Designing a Minibinder for a VRR-NUC Domain-Containing Protein

The target is a protein containing a VRR-NUC domain, and the sequence used here may be just one domain of it. Its site consists of a strand, a neighboring helix and the adjoining loops.

The target sequence is MRKRESKLWQRIKKHITKPHLIRVESNTINGIPDINGCWSGKEFWLELKSDKVGYPKLSKWQISWINKRIKHGGIVIICNETLLEKKLKLYRPLSAITDPRLLKPRFSFSFPVQWPAVQRALRVFLRELPAAEARSRDEEQRIGEEIERHLGSVTSQDLEEA

The starting binder, 72 residues long, is EEEEEEEEEEEEEEYVEDLLEIILSALAIAGGSEDYEEYYYINFTPTDIRLLEEQRAKGRIDYILAYVLKNQ

In silico complex, binder last:
């Protein structure tokens, strides 16, 4: 684990106390995420990155491991501390990663990081309704179109009313 | 059957509560600033939008719906 990632891990270990988190090291298997976690019976893997760029720098070994885990229904969360943007970005890929630069964060938190919000975001990932993973591509498109129609009907007056 | 529905509703409520607390944290940090998008970004899913709209219909979170709509 790189020095910046190790410092990130120490902050995570200090502030993210609800799940059971352990650091995992392997000399025999490439691409294993740094952290294994379990929270209320739901297991996940947490990959830590701390770099200047705004996307997670994943090796081909890490991409391969993550894609295989996701294919089998596993939960992998990527935590990218981007130093140039001064943000902590959280990702939960739901389909195969082809290019990490195309990943969109589910949550992005500016520095100074509010760790209670990060912990809640981790629980959100673990409680996400997996129907999106099981849904057909057509169904996902139809749902997105419904939302766009709903949002398009909202006016500034609707936004001001309680 | 009724117990299963109640458990699903509790999980959904917990999901929504966590999401709301993240949004409220963003709004609190921004302090009413128009630049609050620079502090937090949430890529809302269709499920998130549906659940948050249900909370607005219950009279709970009109300012949170405004935040959600700005981020879509």
């Amino acid at each position: 684990m790189r020095k910046r990632e190790s410092k990130l891990w120490q902050r995570i270990k200090k502030h993210i106390t609800k799940p059971h988190l352990i650091r995992v090291e392997s000399n025999t298997i490439n691409g294993i995420p740094d952290i294994n976690g379990c929270w209320s019976g739901k297991e996940f893997w947490l990959e830590l990155k701390s770099d200047k760029v705004g996307y997670p720098k994943l090796s081909k070994w890490q991409i391969s491991w993550i894609n295989k885990r996701i294919k089998h229904g596993g939960i992998v969360i990527i935590c990218n501390e981007t130093l140039l943007e001064k943000k902590l970005k959280l990702y939960r890929p739901l389909s195969a990663i082809t290019d990490p630069r195309l990943l969109k964060p589910r949550f992005s938190f500016s520095f100074p990081v509010q760790w209670p919000a990060v912990q809640r975001a981790l629980r959100v990932f673990l409680r996400e309704l997996p129907a999106a993973e099981a849904r057909s591509r057509d169904e996902e498109q139809r749902i997105g179109e419904e939302i766009e129609r709903h949002l398009g009907s909202v006016t500034s007056q609707d936004l001001e009313e309680a | 059957e009724e117990e299963e529905e109640e458990e699903e509703e509790e999980e959904e409520e917990e999901y929504v509560e966590d999401l709301l607390e993240i949004i409220l944290s963003a709004l609190a940090i921004a302090g009413g600033s128009e630049d609050y998008e620079e502090y937090y970004y949430i890529n809302f899913t269709p499920t998130d939008i549906r659940l948050l709209e249900e909370q607005r219909a219950k009279g709970r979170i009109d300012y949170i719906l405004a935040y959600v709509l700005k981020n879509q």

Every structure and binding outcome here is a prediction, and nothing has been measured.

The target's strand runs through R106, F107, S108, F109 and S110. Its helix presents the nonpolar P116, A117, A121 and V124 alongside three arginines, R120, R123 and R127. The binder lays its first helix against this surface and pairs its own strand with the target's. Each trial makes substitutions in the binder and is compared with the baseline, the best design so far.

What happens if we make Y15F and D18E in the first helix, with L69M in the third? The combination is predicted to impair binding. In the baseline, Y15 hydrogen-bonds to target R106 and lies against V124, R127 and E128, D18 forms salt bridges with target R120 and R123, and L69 touches target L151. Phenylalanine lacks the hydroxyl of tyrosine, which may matter, but the variant has no reliable pose in which to check.

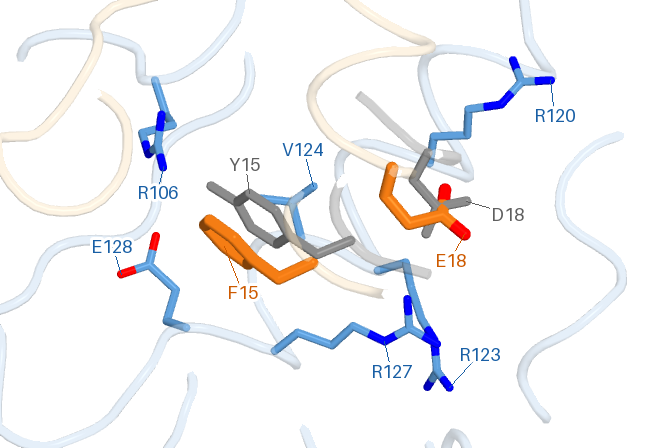
Y15F and D18E near target R106, R120, R123 and R127, with old side chains in gray, new ones in orange and target residues in blue. In every panel, a dashed line is a polar contact in that particular model; the discussion ignores those that don't recur across predictions.

How do E12V and Y15I, both in the first helix, fare? They are disfavored by the calculation, and the binder cannot be placed with confidence. E12 only grazes target L129, so Y15 is the likelier cause. Neither phenylalanine nor isoleucine can supply its side-chain hydrogen bond, although neither is tested alone.

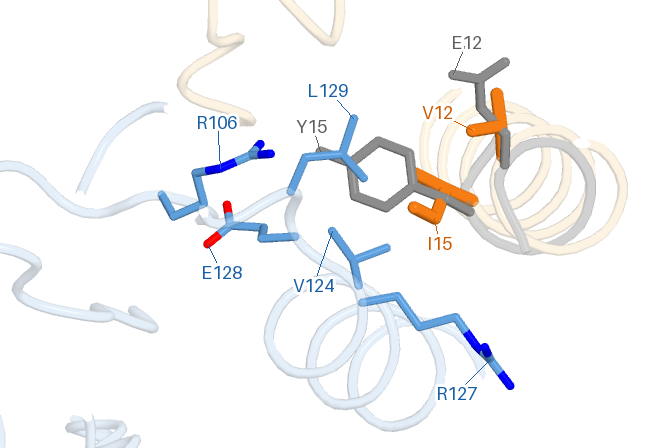
E12V and Y15I overlaid on the baseline pose, near target R106, V124, R127 and L129.

What about D62R in a loop and L69W in the third helix? This pair is predicted to be neutral, and the baseline stays. R62 gains a salt bridge with target D158 where aspartate had no lasting contact, while W69 loses the contact with target L151. Binder Y41 also picks up packing on target P105 and S108. The changes may cancel, or may simply count for little.

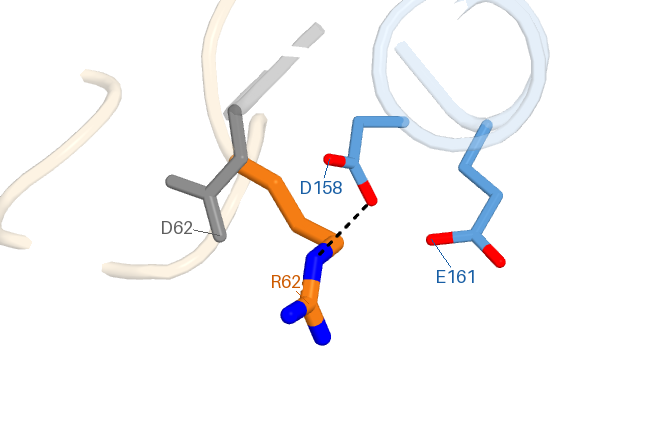
D62R near target D158 and E161, with the old binder overlaid on the new pose.

Suppose we combine E14R in the first helix with D48N and R50Y in the second: what follows? These are predicted to destabilize the complex severely. The baseline has salt bridges from E14 to target R127 and from D48 to target R106, while R50 makes no persistent contact. No dependable pose emerges, but removing two acidic partners of target arginines, and making one of them positive, is a plausible cause.

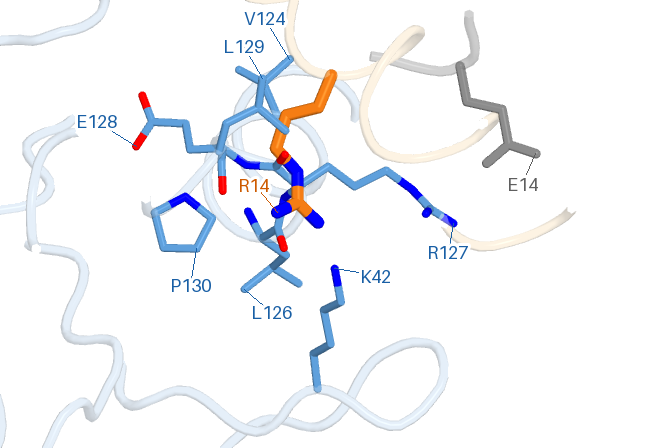
E14R overlaid on the baseline pose, near target R127, E128 and L129.

Where does D18N in the first helix, with the loop substitutions N43D and D62K, leave us? Predicted binding is essentially unchanged, so none is kept. N18 trades the salt bridges for a hydrogen bond to target R120 and packing on R120 and R123. D43 keeps the backbone bonds to target R106 and adds a salt bridge with K104, while position 62 stays free. Binder E14 also gains a bridge to target R123. Charge at position 18 seems dispensable, at least in this company.

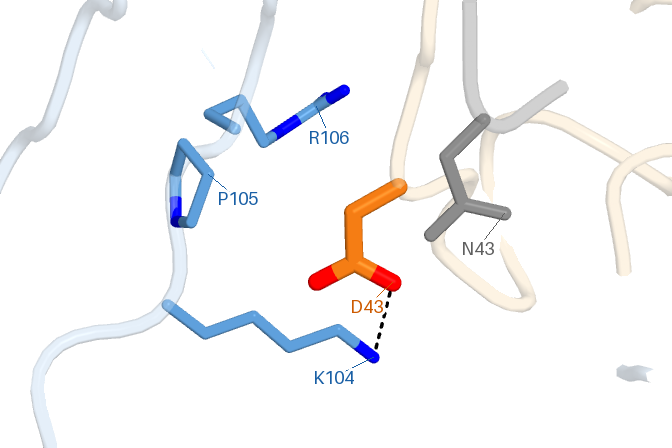
N43D beside target K104, P105 and R106.

What do we expect from E11R in the first helix, Y41F in the strand and D48N in the second helix? The calculation strongly disfavors them and finds no convincing pose. E11 only brushes target R127, and Y41 bonds to target S108 through its backbone, which phenylalanine could also do. Suspicion falls on the lost D48 charge and on a new positive charge near R127.

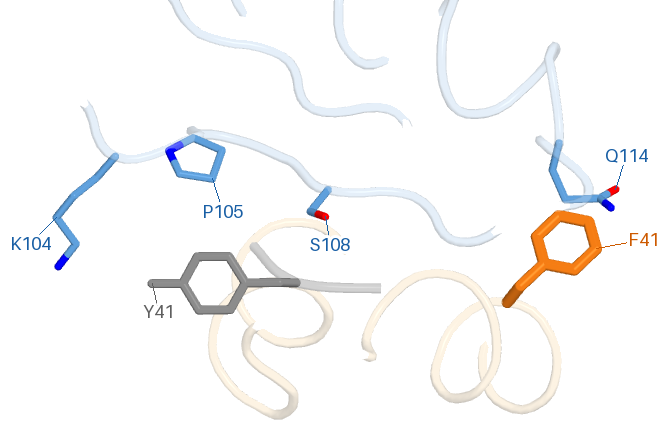
Y41F overlaid on the baseline pose, near target P105 and S108.

What is the effect of E14A in the first helix and Y40F in the strand? Together they are predicted to diminish binding sharply. Alanine cannot form the salt bridge from position 14 to target R127. Phenylalanine keeps the ring that Y40 rests on target F109 and Q114, dropping only the hydroxyl. That points toward E14A, though the pose is too uncertain to confirm it.

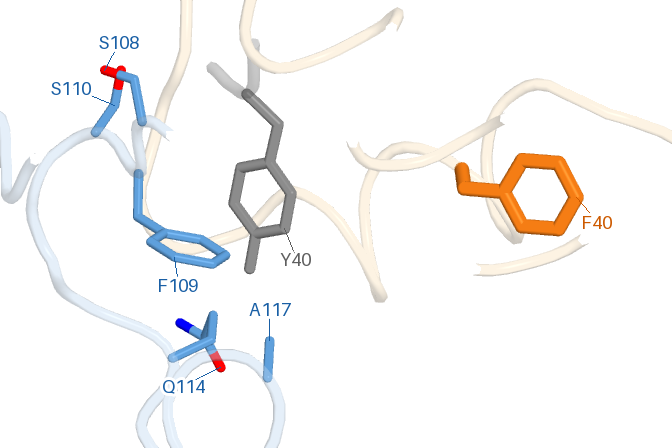
Y40F overlaid on the baseline pose, near target F109 and Q114.

How does the first helix respond to E17D and D18W? The pair is predicted to be highly deleterious, with no trustworthy pose. E17 hardly reaches target R120, whereas D18 sits against it. Since asparagine was tolerated at 18, the bulk of tryptophan seems a better explanation than lost charge. Aspartate at 17 is also less suited to a helix than glutamate.

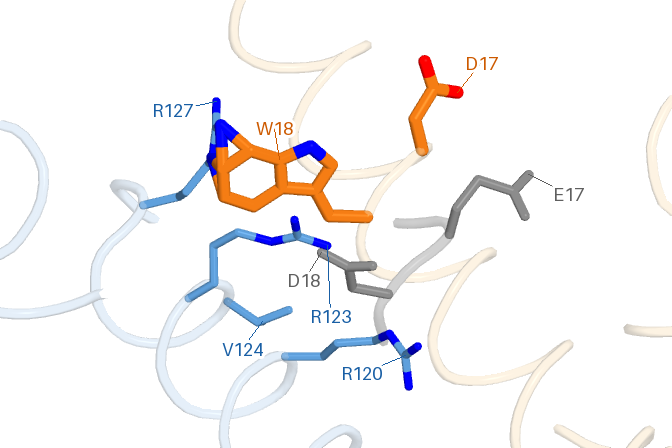
E17D and D18W near target R120, R123, V124 and R127.

What comes of I29Q in the first helix and T47R in the second? They are predicted to improve binding, and both enter the baseline. I29 packed on target Q114, while Q29 hydrogen-bonds to the backbone of target P112. R47 keeps the threonine's contact with target L129 and adds a hydrogen bond to the backbone of R127. Both long, polar side chains reach exposed backbone, and either could account for the gain.

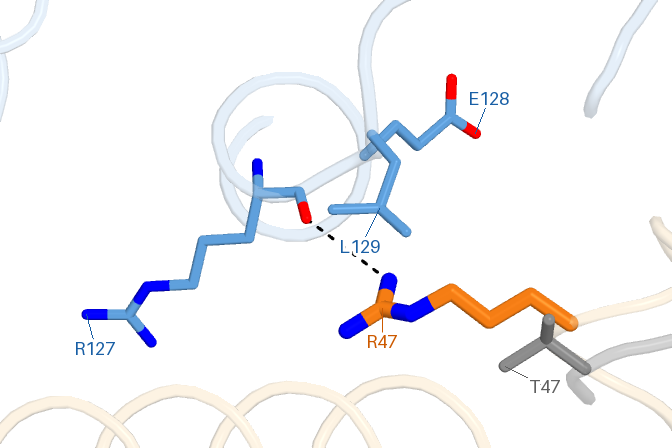
T47R beside target R127, E128 and L129.

And if the first helix receives D18L and E21D? Binding is predicted to be greatly impaired. L18 gives up its salt bridges and packs on target R123 and V124. D21 still touches target R120 and gains a bridge to it, while binder E11 loses one to target K42. Shortening residue 21 or losing those bridges could be responsible, but the contacts do not clearly explain so large a drop.

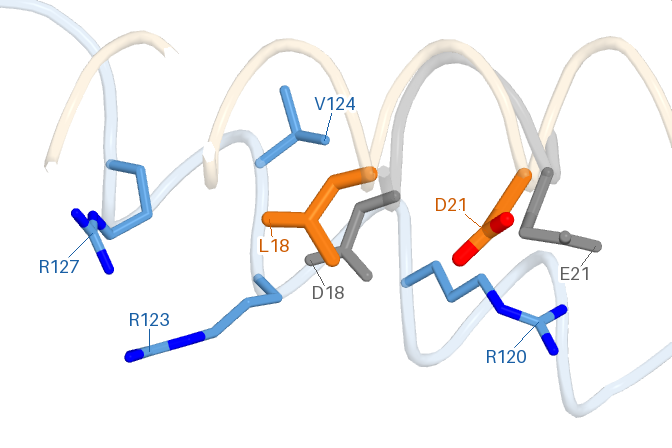
D18L and E21D near target R120, R123 and V124.

What do I22V and Q29E, in the same helix, do? They are predicted to destabilize the complex markedly. V22 still touches target F107, R120 and A121, and adds F109, but a smaller side chain may fill this space less well. E29 bonds to target Q114 instead of the P112 backbone, as fits a side chain that can no longer donate a hydrogen bond to a carbonyl. The bridge from binder E11 to target K42 also disappears.

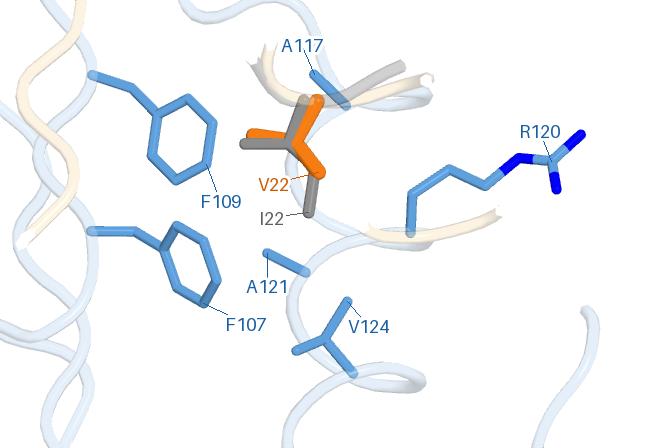
I22V among target F107, F109, R120 and A121.

How should we rate S25I in the first helix with Y40T in the strand? The calculation favors them, and both join the baseline. S25 scarcely met target Q114 and A117, whereas I25 packs against both and against P116. Y40, by now only skimming target S108 and S110, becomes a threonine that rests on F109. Binder I22 also gains contact with target A117. Closer nonpolar packing probably outweighs a lost hydrogen bond from binder Y39 to target S110, and threonine suits strands well.

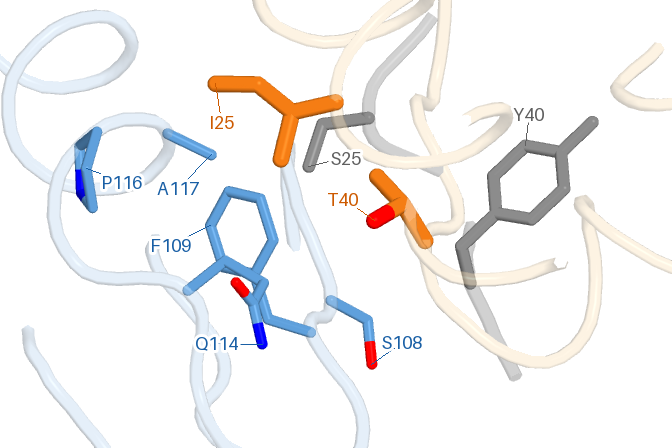
S25I and Y40T near target F109, Q114, P116 and A117.

What results from D18L in the first helix, N43D in a loop and Y67Q in the third helix? The set is predicted to boost binding, and all three are carried forward. L18 replaces the salt bridges with packing on target R120, R123 and V124, while binder E21 now bridges to R120. D43 keeps the asparagine's contacts with target R106, and position 67 stays clear of the target. D18L fared badly alongside E21D, so its value appears to depend on context, perhaps on a full-length glutamate at 21.

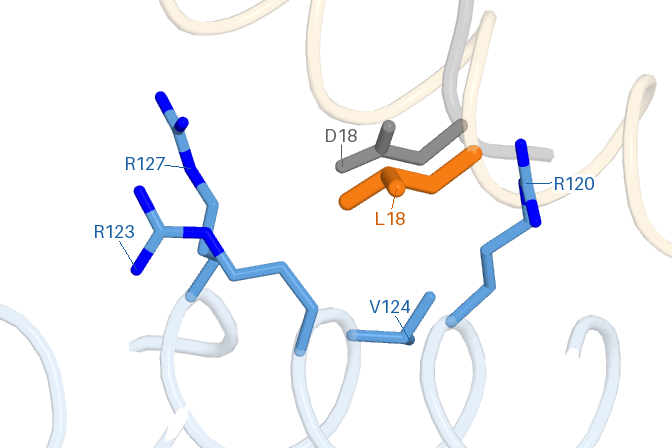
D18L near target R120, R123 and V124, with the old binder overlaid on the new pose.

What if the strand takes Y41D and I42F, with Y39N just before it? This is predicted to be very deleterious, and the binder's placement becomes uncertain. In the baseline, Y39 and Y41 pair backbone to backbone with target S110 and S108, and I42 packs on target F107. Asparagine and aspartate are poor strand formers, and phenylalanine may crowd F107, so the pairing may be disrupted.

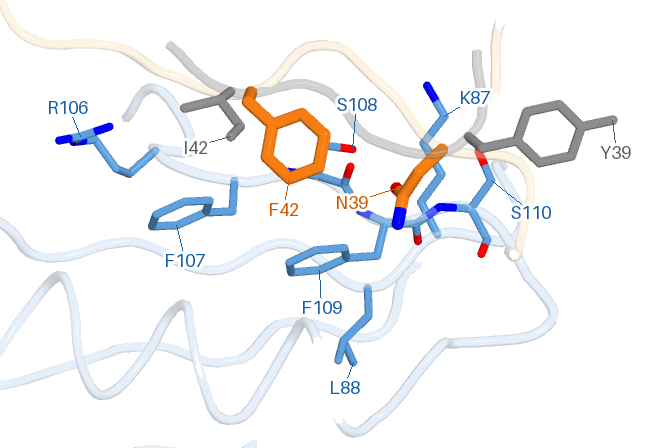
Y39N and I42F overlaid on the baseline pose, along target R106 to S110.

How much do E11Q in the first helix and D48N in the second matter? They are predicted to diminish binding steeply, leaving no credible pose. E11 bonds to target R127 through its backbone, which glutamine could preserve. D48 lies near the like-charged target E128, but neutralizing it also removes the salt bridge to R106, which appears to be the greater consideration.

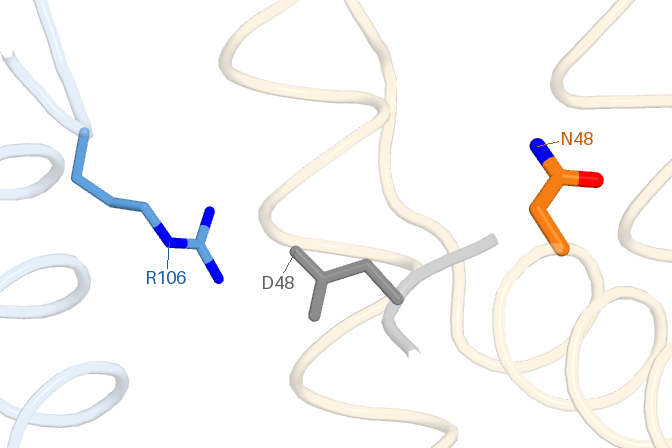
D48N overlaid on the baseline pose, beside target R106.

What about Q29L in the first helix, T40A in the strand and D48Y in the second helix? The calculation heavily disfavors the trio and cannot settle on a pose. Leucine cannot make the hydrogen bond to target P112, alanine offers target F109 less surface, and tyrosine cannot form a salt bridge with target R106. Any of these could contribute.

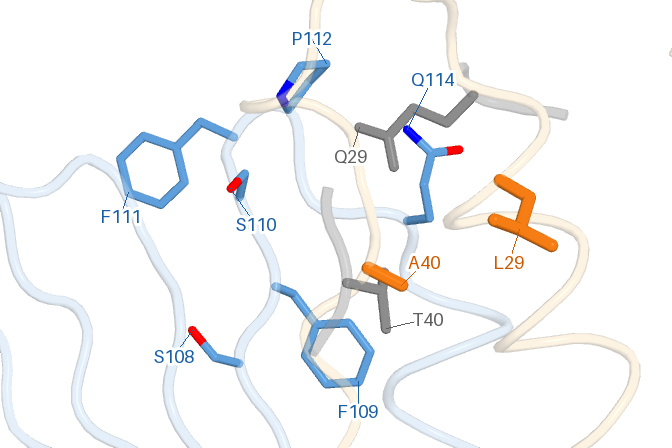
Q29L and T40A overlaid on the baseline pose, near target F109, P112 and Q114.

What happens with E14K in the first helix and S33P in a loop? They are predicted to impair binding substantially. K14 still lies against target R127, but like charges now meet where there was a salt bridge. Position 33 makes no stable target contact either way. Repulsion is the natural inference, though proline could also reshape the loop.

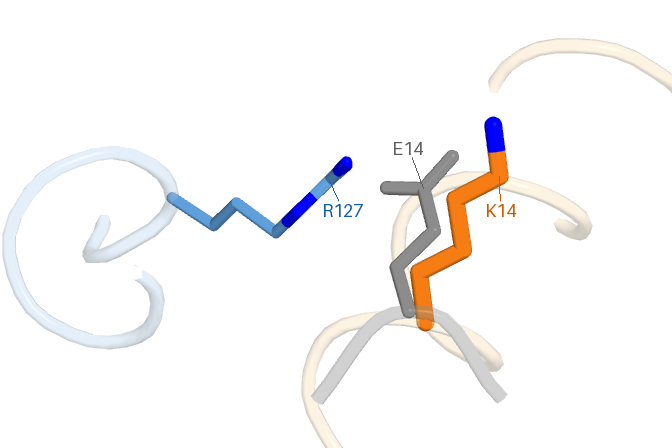
E14K beside target R127.

The best design overall carries D18L, S25I, I29Q, Y40T, N43D, T47R and Y67Q. It is predicted to bind far better than the starting design, with a confidently modelled interface.

Its sequence is EEEEEEEEEEEEEEYVELLLEIILIALAQAGGSEDYEEYTYIDFTPRDIRLLEEQRAKGRIDYILAQVLKNQ

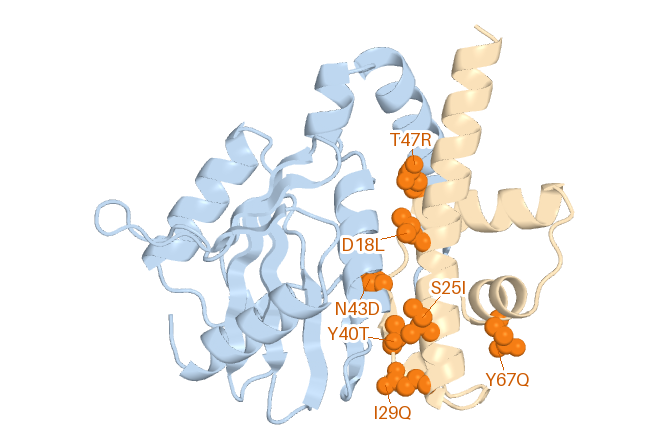
The final complex, with the target in pale blue, the binder in pale orange and side chains that differ from the start as orange spheres.

So what does this target want from a binder? The predictions favor acidic side chains facing its arginines: binder E14 with R127, E21 with R120 and D48 with R106. They favor tyrosine at binder position 15, where it hydrogen-bonds to target R106 and E128. Between these polar contacts, they favor aliphatic residues at binder positions 18, 19, 22 and 25, covering target F107, P116, A117, A121 and V124, with leucine at 18 accompanied by glutamate at 21. Binder Q29 supplies a donor to the target's P112 backbone. R47 arrived with it but is not among the final contacts, so its role is less certain.

Along the target's strand, the predictions favor intact backbone pairing through binder residues 39, 41 and 43, with T40 on target F109 and I42 on target F107. They disfavor removing the acid at 14 or 48, replacing Y15, putting tryptophan at 18, shortening 21 or 22, and placing poor strand formers at 39 and 41. Because every trial combines substitutions, these preferences are inferences, best supported at positions 14 and 48, where several different combinations point the same way.